An arginine stands out on one helix of the target, phosphoenolpyruvate carboxykinase from Pseudomonas: it is a long, charged side chain set among leucines and an isoleucine. A 71-residue minibinder with three helices covers this helix and the surfaces on either side.

Target sequence: MGFNNFSDELAVLEIVRSANFVRPGKLTSGQIYLALIRLQSDVPAAGEFMAMIDELVKEGLLVSAAVLEHDISFPYVQHIVLGVTETGAAVLENLSFQADLFYM

Starting binder: MSLFSSPFSSYFLRSYREQYYDLLENDPEFAAAMKQGSDAADAYEDGDEERARRIARSIFGDAEEDRRRRQ

This is the structural model for those sequences.
């Protein structure tokens, strides 16, 4: 059984990058969550996940085209995500580089 | 400093990418859900923010149901 040391944030970045490579398009936060659930056995709860997406956008790792505000029947703000920024891609590449050092 | 390629980290990132592609090819329900993002974005760009929110909420509802079933 393989271990996933891959953080939820890295999984999100890779999902978005992979989706954009296959078909240029936009993903809602909910679509990213669906993919994460299908790829991992243990995922954050919805509120924690939505906060993570918001943080990745604010940190400049994801590109958000729009914010879909919450309302009384749906308490979460979602994003329409266009892709991973250059900074986000560099994070994925830097972690691959750091893992390559295996003595650290 | 070392400039080495690590098969371990590349393996995990490649595994996520390959699994994502496998889902799109082999799970029509997943593929349909991933296509719906374009519909939400199109609605938003058309100024129909309510429809965009409704589509996005529906997809999220599917994700929550899937999570519940897989636990």
């Amino acid at each position: 059984m393989g271990f996933n040391n891959f953080s939820d944030e890295l999984a999100v970045l890779e999902i978005v990058r992979s989706a954009n490579f296959v078909r240029p398009g936009k993903l809602t936060s909910g679509q990213i969550y669906l993919a994460l659930i299908r790829l991992q056995s243990d995922v954050p709860a919805a509120g924690e996940f939505m906060a993570m997406i918001d943080e990745l956008v604010k940190e400049g790792l994801l590109v958000s085209a729009a914010v879909l505000e919450h309302d009384i029947s749906f308490p979460y703000v979602q994003h329409i995500v266009l892709g991973v920024t250059e900074t986000g891609a560099a994070v994925l590449e830097n972690l691959s580089f750091q893992a390559d050092l295996f003595y650290m | 400093m070392s400039l080495f390629s690590s098969p371990f980290s590349s393996y995990f990132l490649r595994s996520y990418r390959e699994q994502y592609y496998d889902l799109l090819e082999n799970d029509p329900e997943f593929a349909a859900a991933m296509k719906q993002g374009s519909d939400a974005a199109d609605a938003y760009e058309d100024g129909d923010e309510e429809r965009a929110r409704r589509i996005a909420r529906s997809i999220f509802g599917d994700a929550e149901e899937d999570r519940r079933r897989r636990q």

All structures and binding effects here come from computed models of the complex, not from measurement. Each mutant is built on the baseline, the best design so far, and compared with it. Replacements are always in the binder.

## Mutant 1

Q: What does Tyr20Phe + Met34Phe + Tyr44Phe + Ile59Ala do to the starting design?

A: It is predicted to be deleterious. Phe20 and Phe44 keep the tyrosines' packing, and Phe20 adds target Leu39. However, Phe34 trades target Leu34 for Leu27, and Ala59 lets go of target Gln31. Thinner packing on the helix carrying Gln31 and Leu34 may contribute.

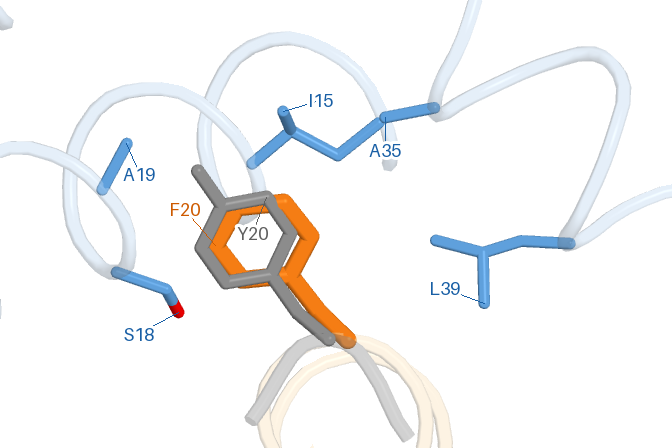
Tyr20Phe, with the old side chain gray, the new one orange, and target Ile15, Ser18, Ala19, Ala35 and Leu39 blue. These views use one predicted model apiece and draw its polar contacts as dashes; the text follows the consensus of the predictions, so the two can differ.

## Mutant 2

Q: How does Phe4Leu + Tyr44Trp + Arg57Ala fare?

A: The prediction is neutral, so the baseline stays. Position 4 makes no lasting contact either way, and Trp44 covers target Ala66, Leu68 and Ile80 as tyrosine does. Ala57 gives up a hydrogen bond to target Ser73 and a salt bridge to Asp71, but binder Arg53 takes over the bridge, perhaps compensating.

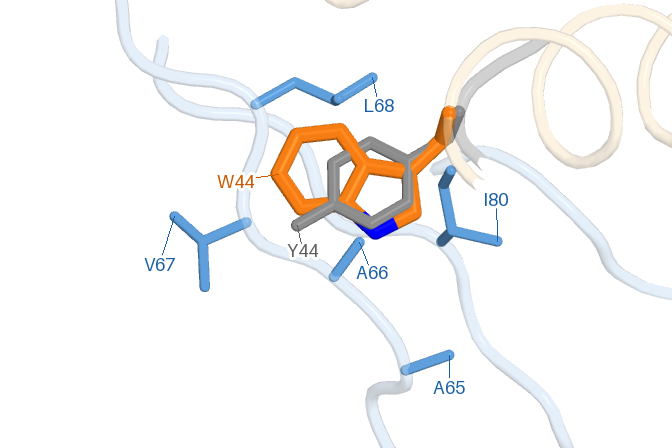
Tyr44Trp beside target Ala66, Leu68 and Ile80.

## Mutant 3

Q: What follows from Leu24Ala + Asp27Glu + Ala63Leu + Glu64Asp?

A: By the model, binding is less likely. Positions 24 and 27 keep their partners, Leu63 adds target Ile37, and Asp64 has no stable contact. Elsewhere, binder Asp66 loses its salt bridge to target Arg38, and binder Ala56 its backbone hydrogen bond to target Gln78. The bulkier leucine may displace the third helix.

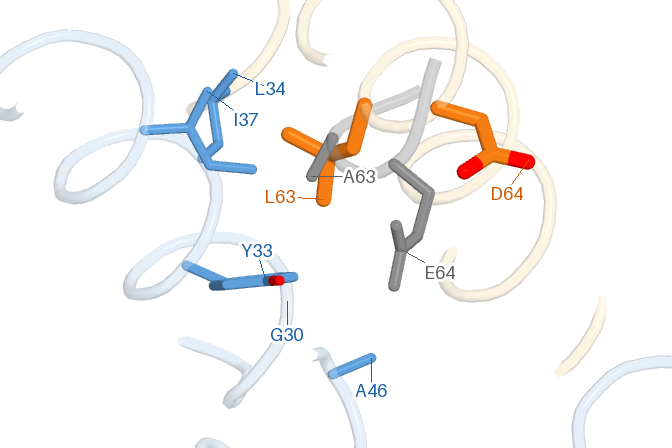
Ala63Leu + Glu64Asp with target Tyr33, Leu34, Ile37 and Ala46.

## Mutant 4

Q: What is the effect of Tyr20Phe + Gly37Tyr + Glu45Gln + Asp62Glu?

A: It is predicted to be strongly deleterious. Tyr37 gains a hydrogen bond to target Arg23, Phe20 again reaches target Leu39, and position 62 stays marginal. Uncharged Gln45 forfeits the salt bridge with target Lys26, a plausible cost, though it is not tested alone.

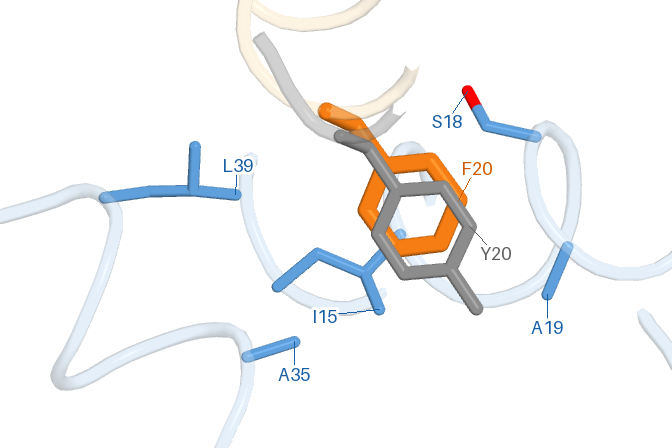
Tyr20Phe among target Ser18, Ala19, Ala35 and Leu39.

## Mutant 5

Q: How does Ser6Thr + Phe12Trp + Arg57Asn + Phe60Trp compare?

A: This mutant is less likely to bind, by the model. Thr6 stays peripheral, Trp12 meets target Ser7, and Asn57 exchanges bonds to target Asp71 and Ser73 for one to Gln78. Trp60 still occupies the target pocket of Gly30, Tyr33, Ala46, Met50 and Phe74, now reaching Phe49. Binder Met34 and Ala63 lose some packing nearby, suggesting that the larger ring could disturb the fit.

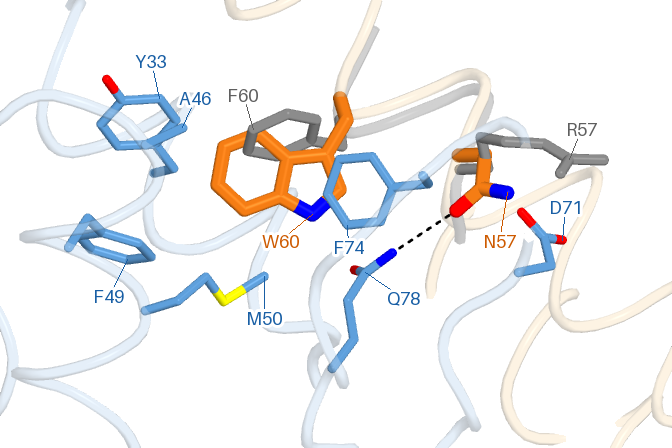
Phe60Trp + Arg57Asn with target Tyr33, Phe49, Met50, Asp71, Phe74 and Gln78.

## Mutant 6

Q: What happens with Met34His + Gly37Gln in the second helix?

A: The pair is predicted to be deleterious. Gln37 hydrogen-bonds to the target backbone at Lys26 and Thr28, where glycine offers little. His34, however, loses methionine's packing on target Gln31 and Leu34, and binder Ala33 and Ala56 lose backbone hydrogen bonds. The new polar contacts apparently fail to repay these losses.

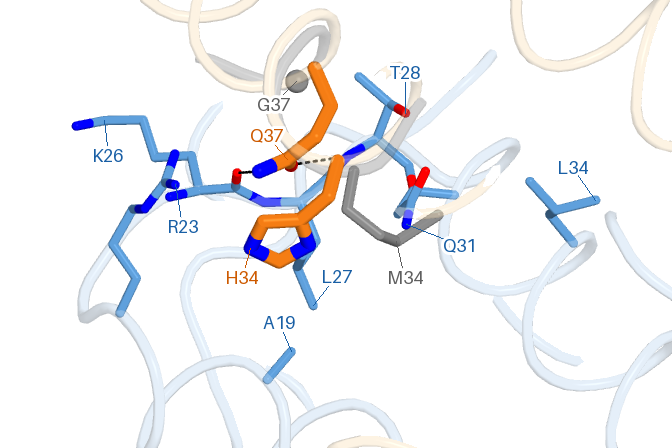
Gly37Gln + Met34His near target Lys26, Thr28, Gln31 and Leu34.

## Mutant 7

Q: Where does Leu3Ser + Tyr20Phe + Gly37Ala lead?

A: The model makes binding less likely. Ser3 gives up leucine's hydrophobic contact with target Phe97, while Ala37 gains target Gln31 and Phe20 adds target Leu39. Every mutant carrying Tyr20Phe has fallen behind, so the hydroxyl may matter, although the contacts show no bond for it and other replacements always accompany it.

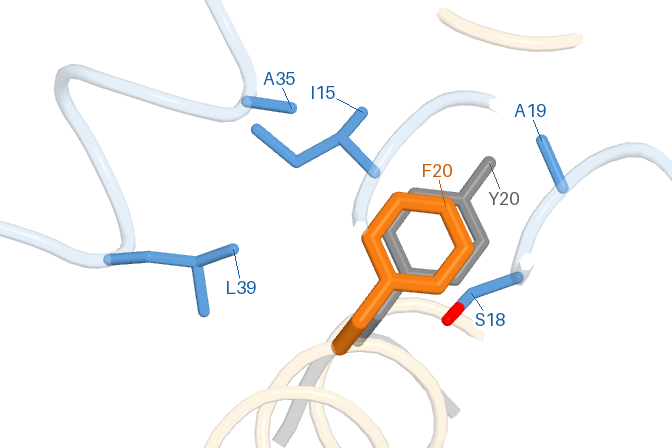
Tyr20Phe facing target Ile15, Ser18, Ala19, Ala35 and Leu39.

## Mutant 8

Q: What comes of Arg17Asp + Tyr21Asp + Ala56Lys + Arg57His?

A: Binding is far less likely, by the model, which finds no reliable placement for the binder. In the baseline, Tyr21 rests on target Ser18 and Val22, Ala56 on target Thr28, and Arg57 pairs with target Asp71. Asp17 might repel nearby target Glu14, and charges at 21 and 56 might resist burial, but the new contacts are unknown.

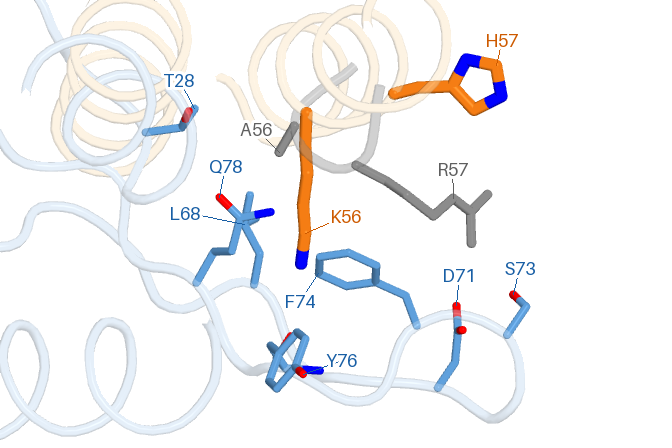
Arg57His + Ala56Lys laid onto the baseline pose, near target Thr28, Asp71, Phe74 and Gln78.

## Mutant 9

Q: How does the model treat Ser5Gln + Phe12Met + Asp27Glu + Glu64His?

A: It predicts a neutral effect. Gln5 picks up target Gln98 and Met12 target Phe6, Glu27 preserves the bridge to target Arg38, and His64 stays at the fringe. Extra contacts near the binder's N-terminus seem to add little.

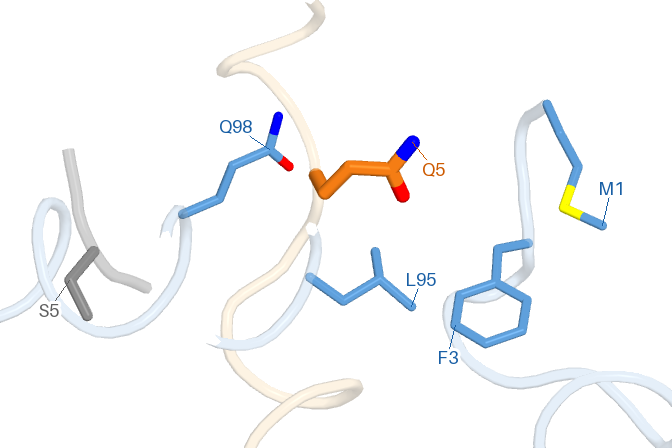
Ser5Gln, with the old binder laid onto the new pose, near target Met1, Phe3, Leu95 and Gln98.

## Mutant 10

Q: What does Ser10Arg + Arg57Ala + Gly61Arg + Glu64Leu do?

A: It is predicted to be beneficial and becomes the baseline. Previously idle positions engage: Arg10 forms a salt bridge with target Asp100, while Arg61 lies against target Phe74 and hydrogen-bonds to the Ser73 backbone. Binder Arg53 again takes over target Asp71, and Leu64 remains marginal. Arg61 and Arg53 thus appear to cover the duties that Ala57 drops.

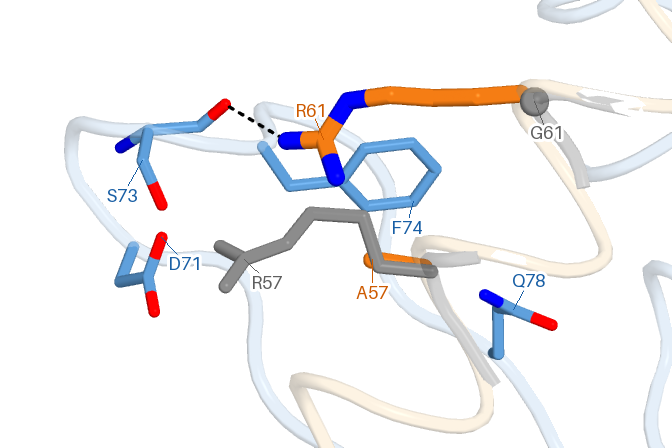
Arg57Ala + Gly61Arg beside target Asp71, Ser73, Phe74 and Gln78.

## Mutant 11

Q: How does Phe4Leu + Tyr16Ile affect this baseline?

A: The predicted effect is neutral, and neither replacement is kept. Leu4 finds target Phe6. Ile16 loses the hydrogen bond to target Gln40 and packing on Ile15, but retains Ala11 and Leu39 and adds Glu14. That hydrogen bond seems dispensable when a hydrophobic side chain remains.

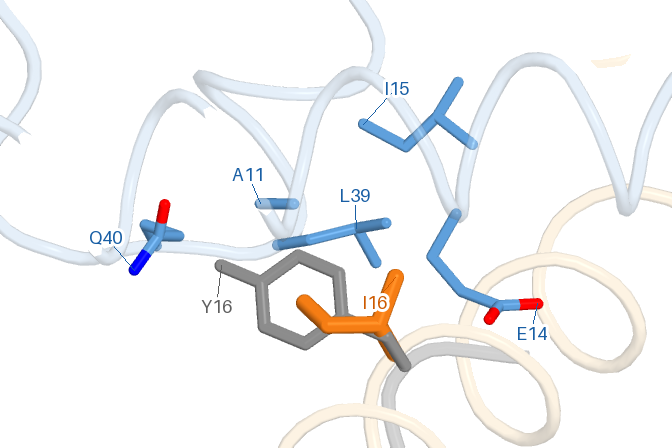
Tyr16Ile among target Ala11, Glu14, Ile15, Leu39 and Gln40.

## Mutant 12

Q: What about the charge reversals Glu49Lys + Arg67Asp + Arg70Glu?

A: Together they are predicted to be deleterious. Glu70 removes a positive charge near target Arg38 but, like Lys49, finds no partner. Short Asp67 keeps target Ile37 and loses Val43, so arginine's reach may be useful there.

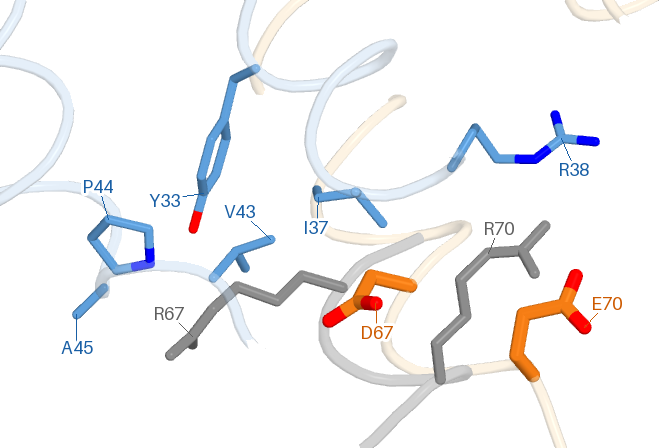
Arg67Asp + Arg70Glu near target Ile37, Arg38 and Val43.

## Mutant 13

Q: What results from Phe4Tyr + Arg10Ala + Phe30Tyr?

A: Binding is about as likely as before, by the model, and the baseline stands. Tyr4 meets target Phe6, and Ala10 swaps the bridge to target Asp100 for packing on Ala99. Tyr30 keeps target Leu34 and Ala35 but leaves Arg38, which pairs with binder Glu29. The Arg10 bridge therefore looks nonessential.

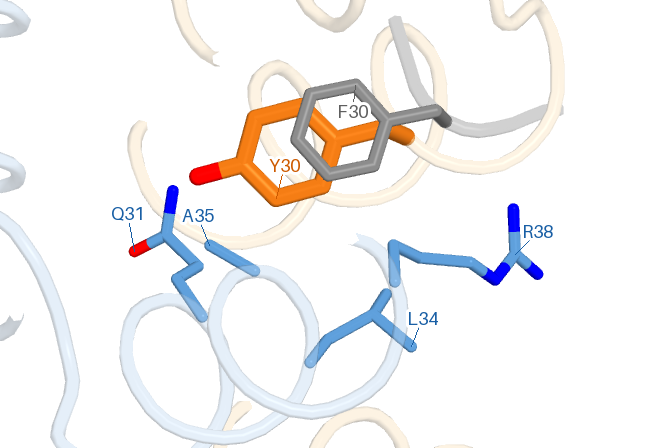
Phe30Tyr with target Gln31, Leu34, Ala35 and Arg38.

## Mutant 14

Q: How does Ser38Glu + Tyr44Trp + Asp62Gln fare?

A: By the model it is more likely to bind, and all three carry forward. Glu38 turns a glancing contact with target Arg23 into a salt bridge, and Gln62 newly rests on target Leu34. Trp44 covers the same hydrophobic strand residues as tyrosine. Since Tyr44Trp also appears in a neutral mutant, the other two are likelier contributors, though neither is isolated.

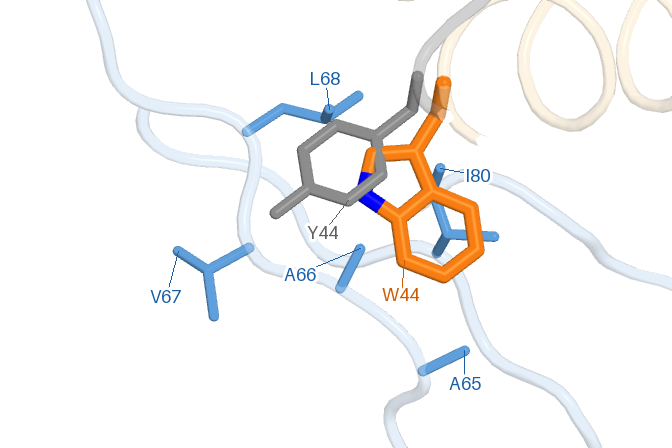
Tyr44Trp over target Ala66, Leu68 and Ile80.

## Mutant 15

Q: What is the effect of Ser9Val + Ile59Gln?

A: A deleterious one is predicted. Val9 settles against target Leu95, and Gln59 keeps target Gln31 while adding a hydrogen bond to Thr28. Target Gln78, however, loses binder Ala56 and Phe60 and bonds to the Ala57 backbone instead. A polar residue at 59 may reseat this helix unfavorably.

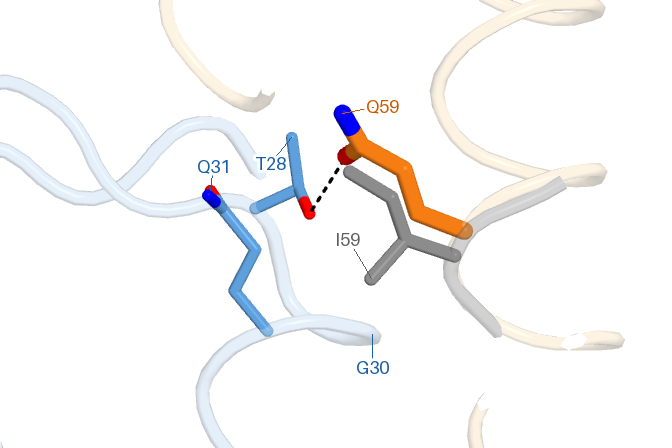
Ile59Gln beside target Thr28, Gly30 and Gln31.

## Mutant 16

Q: Where does Arg10Val + Lys35Thr + Glu45Asp + Ala63Tyr land?

A: It is less likely to bind, by the model. Val10 touches target Ser96, Thr35 stays marginal, and Asp45 keeps the bridge to target Lys26. Tyr63 leaves target Tyr33 for Gly30 and Gln31, while binder Ile59 loses its hold on that glutamine. As with leucine, bulk at 63 may crowd the interface.

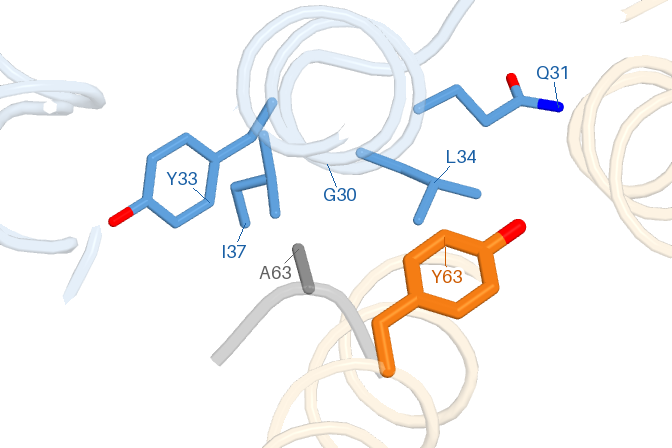
Ala63Tyr against target Gly30, Gln31, Tyr33 and Leu34.

## Mutant 17

Q: What happens with Gln19Gly + Arg70Lys?

A: The pair is predicted to be beneficial and joins the baseline. Gly19 largely surrenders contact with target Leu39. Where Arg70 sits near the like charge of target Arg38, Lys70 hydrogen-bonds to the target backbone at Ile37 and Gln40. Exchanging repulsion for bonding is a plausible reason, although the two replacements are not separated.

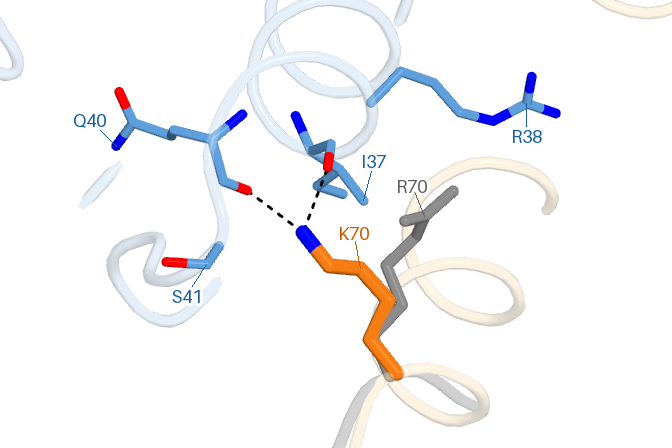
Arg70Lys near target Ile37, Arg38, Gln40 and Ser41.

## Mutant 18

Q: How does Phe12His + Arg17Pro + Gln36Glu + Phe60Gln compare?

A: The model makes it far less likely to bind. His12 loses target Ser7 and Leu10, and Glu36 has no partner. Pro17 still touches target Glu14, but proline tends to distort a helix. Gln60 hydrogen-bonds to target Gln78 yet loses Tyr33 and Ala46, leaving a polar group in a hydrophobic pocket. Several of these could share the blame.

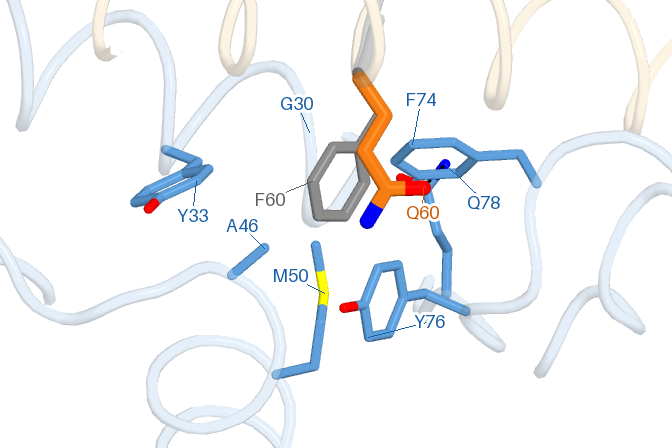
Phe60Gln among target Gly30, Tyr33, Ala46, Met50, Phe74 and Gln78.

## Mutant 19

Q: What follows from Arg10Leu + Phe12Leu + Tyr21Leu + Glu29Asp?

A: The set is predicted to be neutral and is not kept. Leu10 and Asp29 lose bridges to target Asp100 and Arg38, respectively. Leu12 releases target Ser7 and Leu10, and binder Leu21 only grazes target Val22. The contacts do not explain why these losses cost so little.

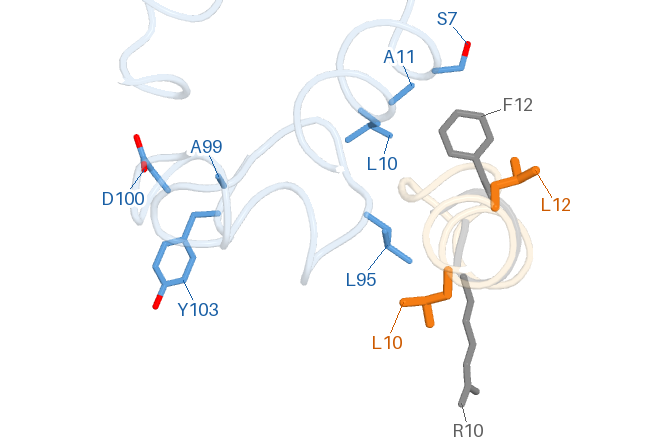
Arg10Leu + Phe12Leu near target Ser7, Leu10, Ala99 and Asp100.

## What the target wants

The best design combines mutants 10, 14 and 17, giving Ser10Arg + Gln19Gly + Ser38Glu + Tyr44Trp + Arg57Ala + Gly61Arg + Asp62Gln + Glu64Leu + Arg70Lys. By the model, it is far more likely to bind than the start, and its interface is confidently predicted.

Final binder: MSLFSSPFSRYFLRSYREGYYDLLENDPEFAAAMKQGEDAADAWEDGDEERARRIAASIFRQALEDRRRKQ

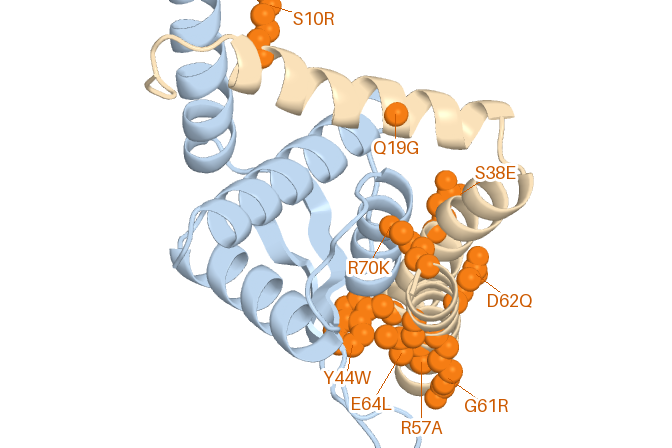
The whole final complex, with the target pale blue, the binder pale orange and side chains that differ from the start as orange spheres.

Because replacements come in groups, preferences at single positions are inferences. The predictions favor a hydrophobic center: Phe60 in the pocket lined by target Tyr33, Met50 and Phe74, Ile59 against target Gln31, and small Ala63 against target Tyr33 and Leu34. Around it they favor methionine at binder position 34, aromatic rings at 30 and 44, tyrosine at 20 and a hydrophobic side chain at 16.

At the rim, they favor acids at binder positions 27 and 66 for target Arg38, at 38 for target Arg23, and at 45 for target Lys26. Long basic side chains suit the third helix, where Arg53 pairs with target Asp71, Arg61 and Lys70 bond to the target backbone, and Arg67 lies along target Ile37 and Val43. Binder positions 4, 10 and 12 appear tolerant.

The predictions disfavor mutants with bulk at 63, tryptophan or glutamine at 60, a small or polar residue at 59, or a replacement for Gly37. They also argue for caution about neutralizing 45, putting proline in the first helix, or adding charges at packed positions such as 21 and 56.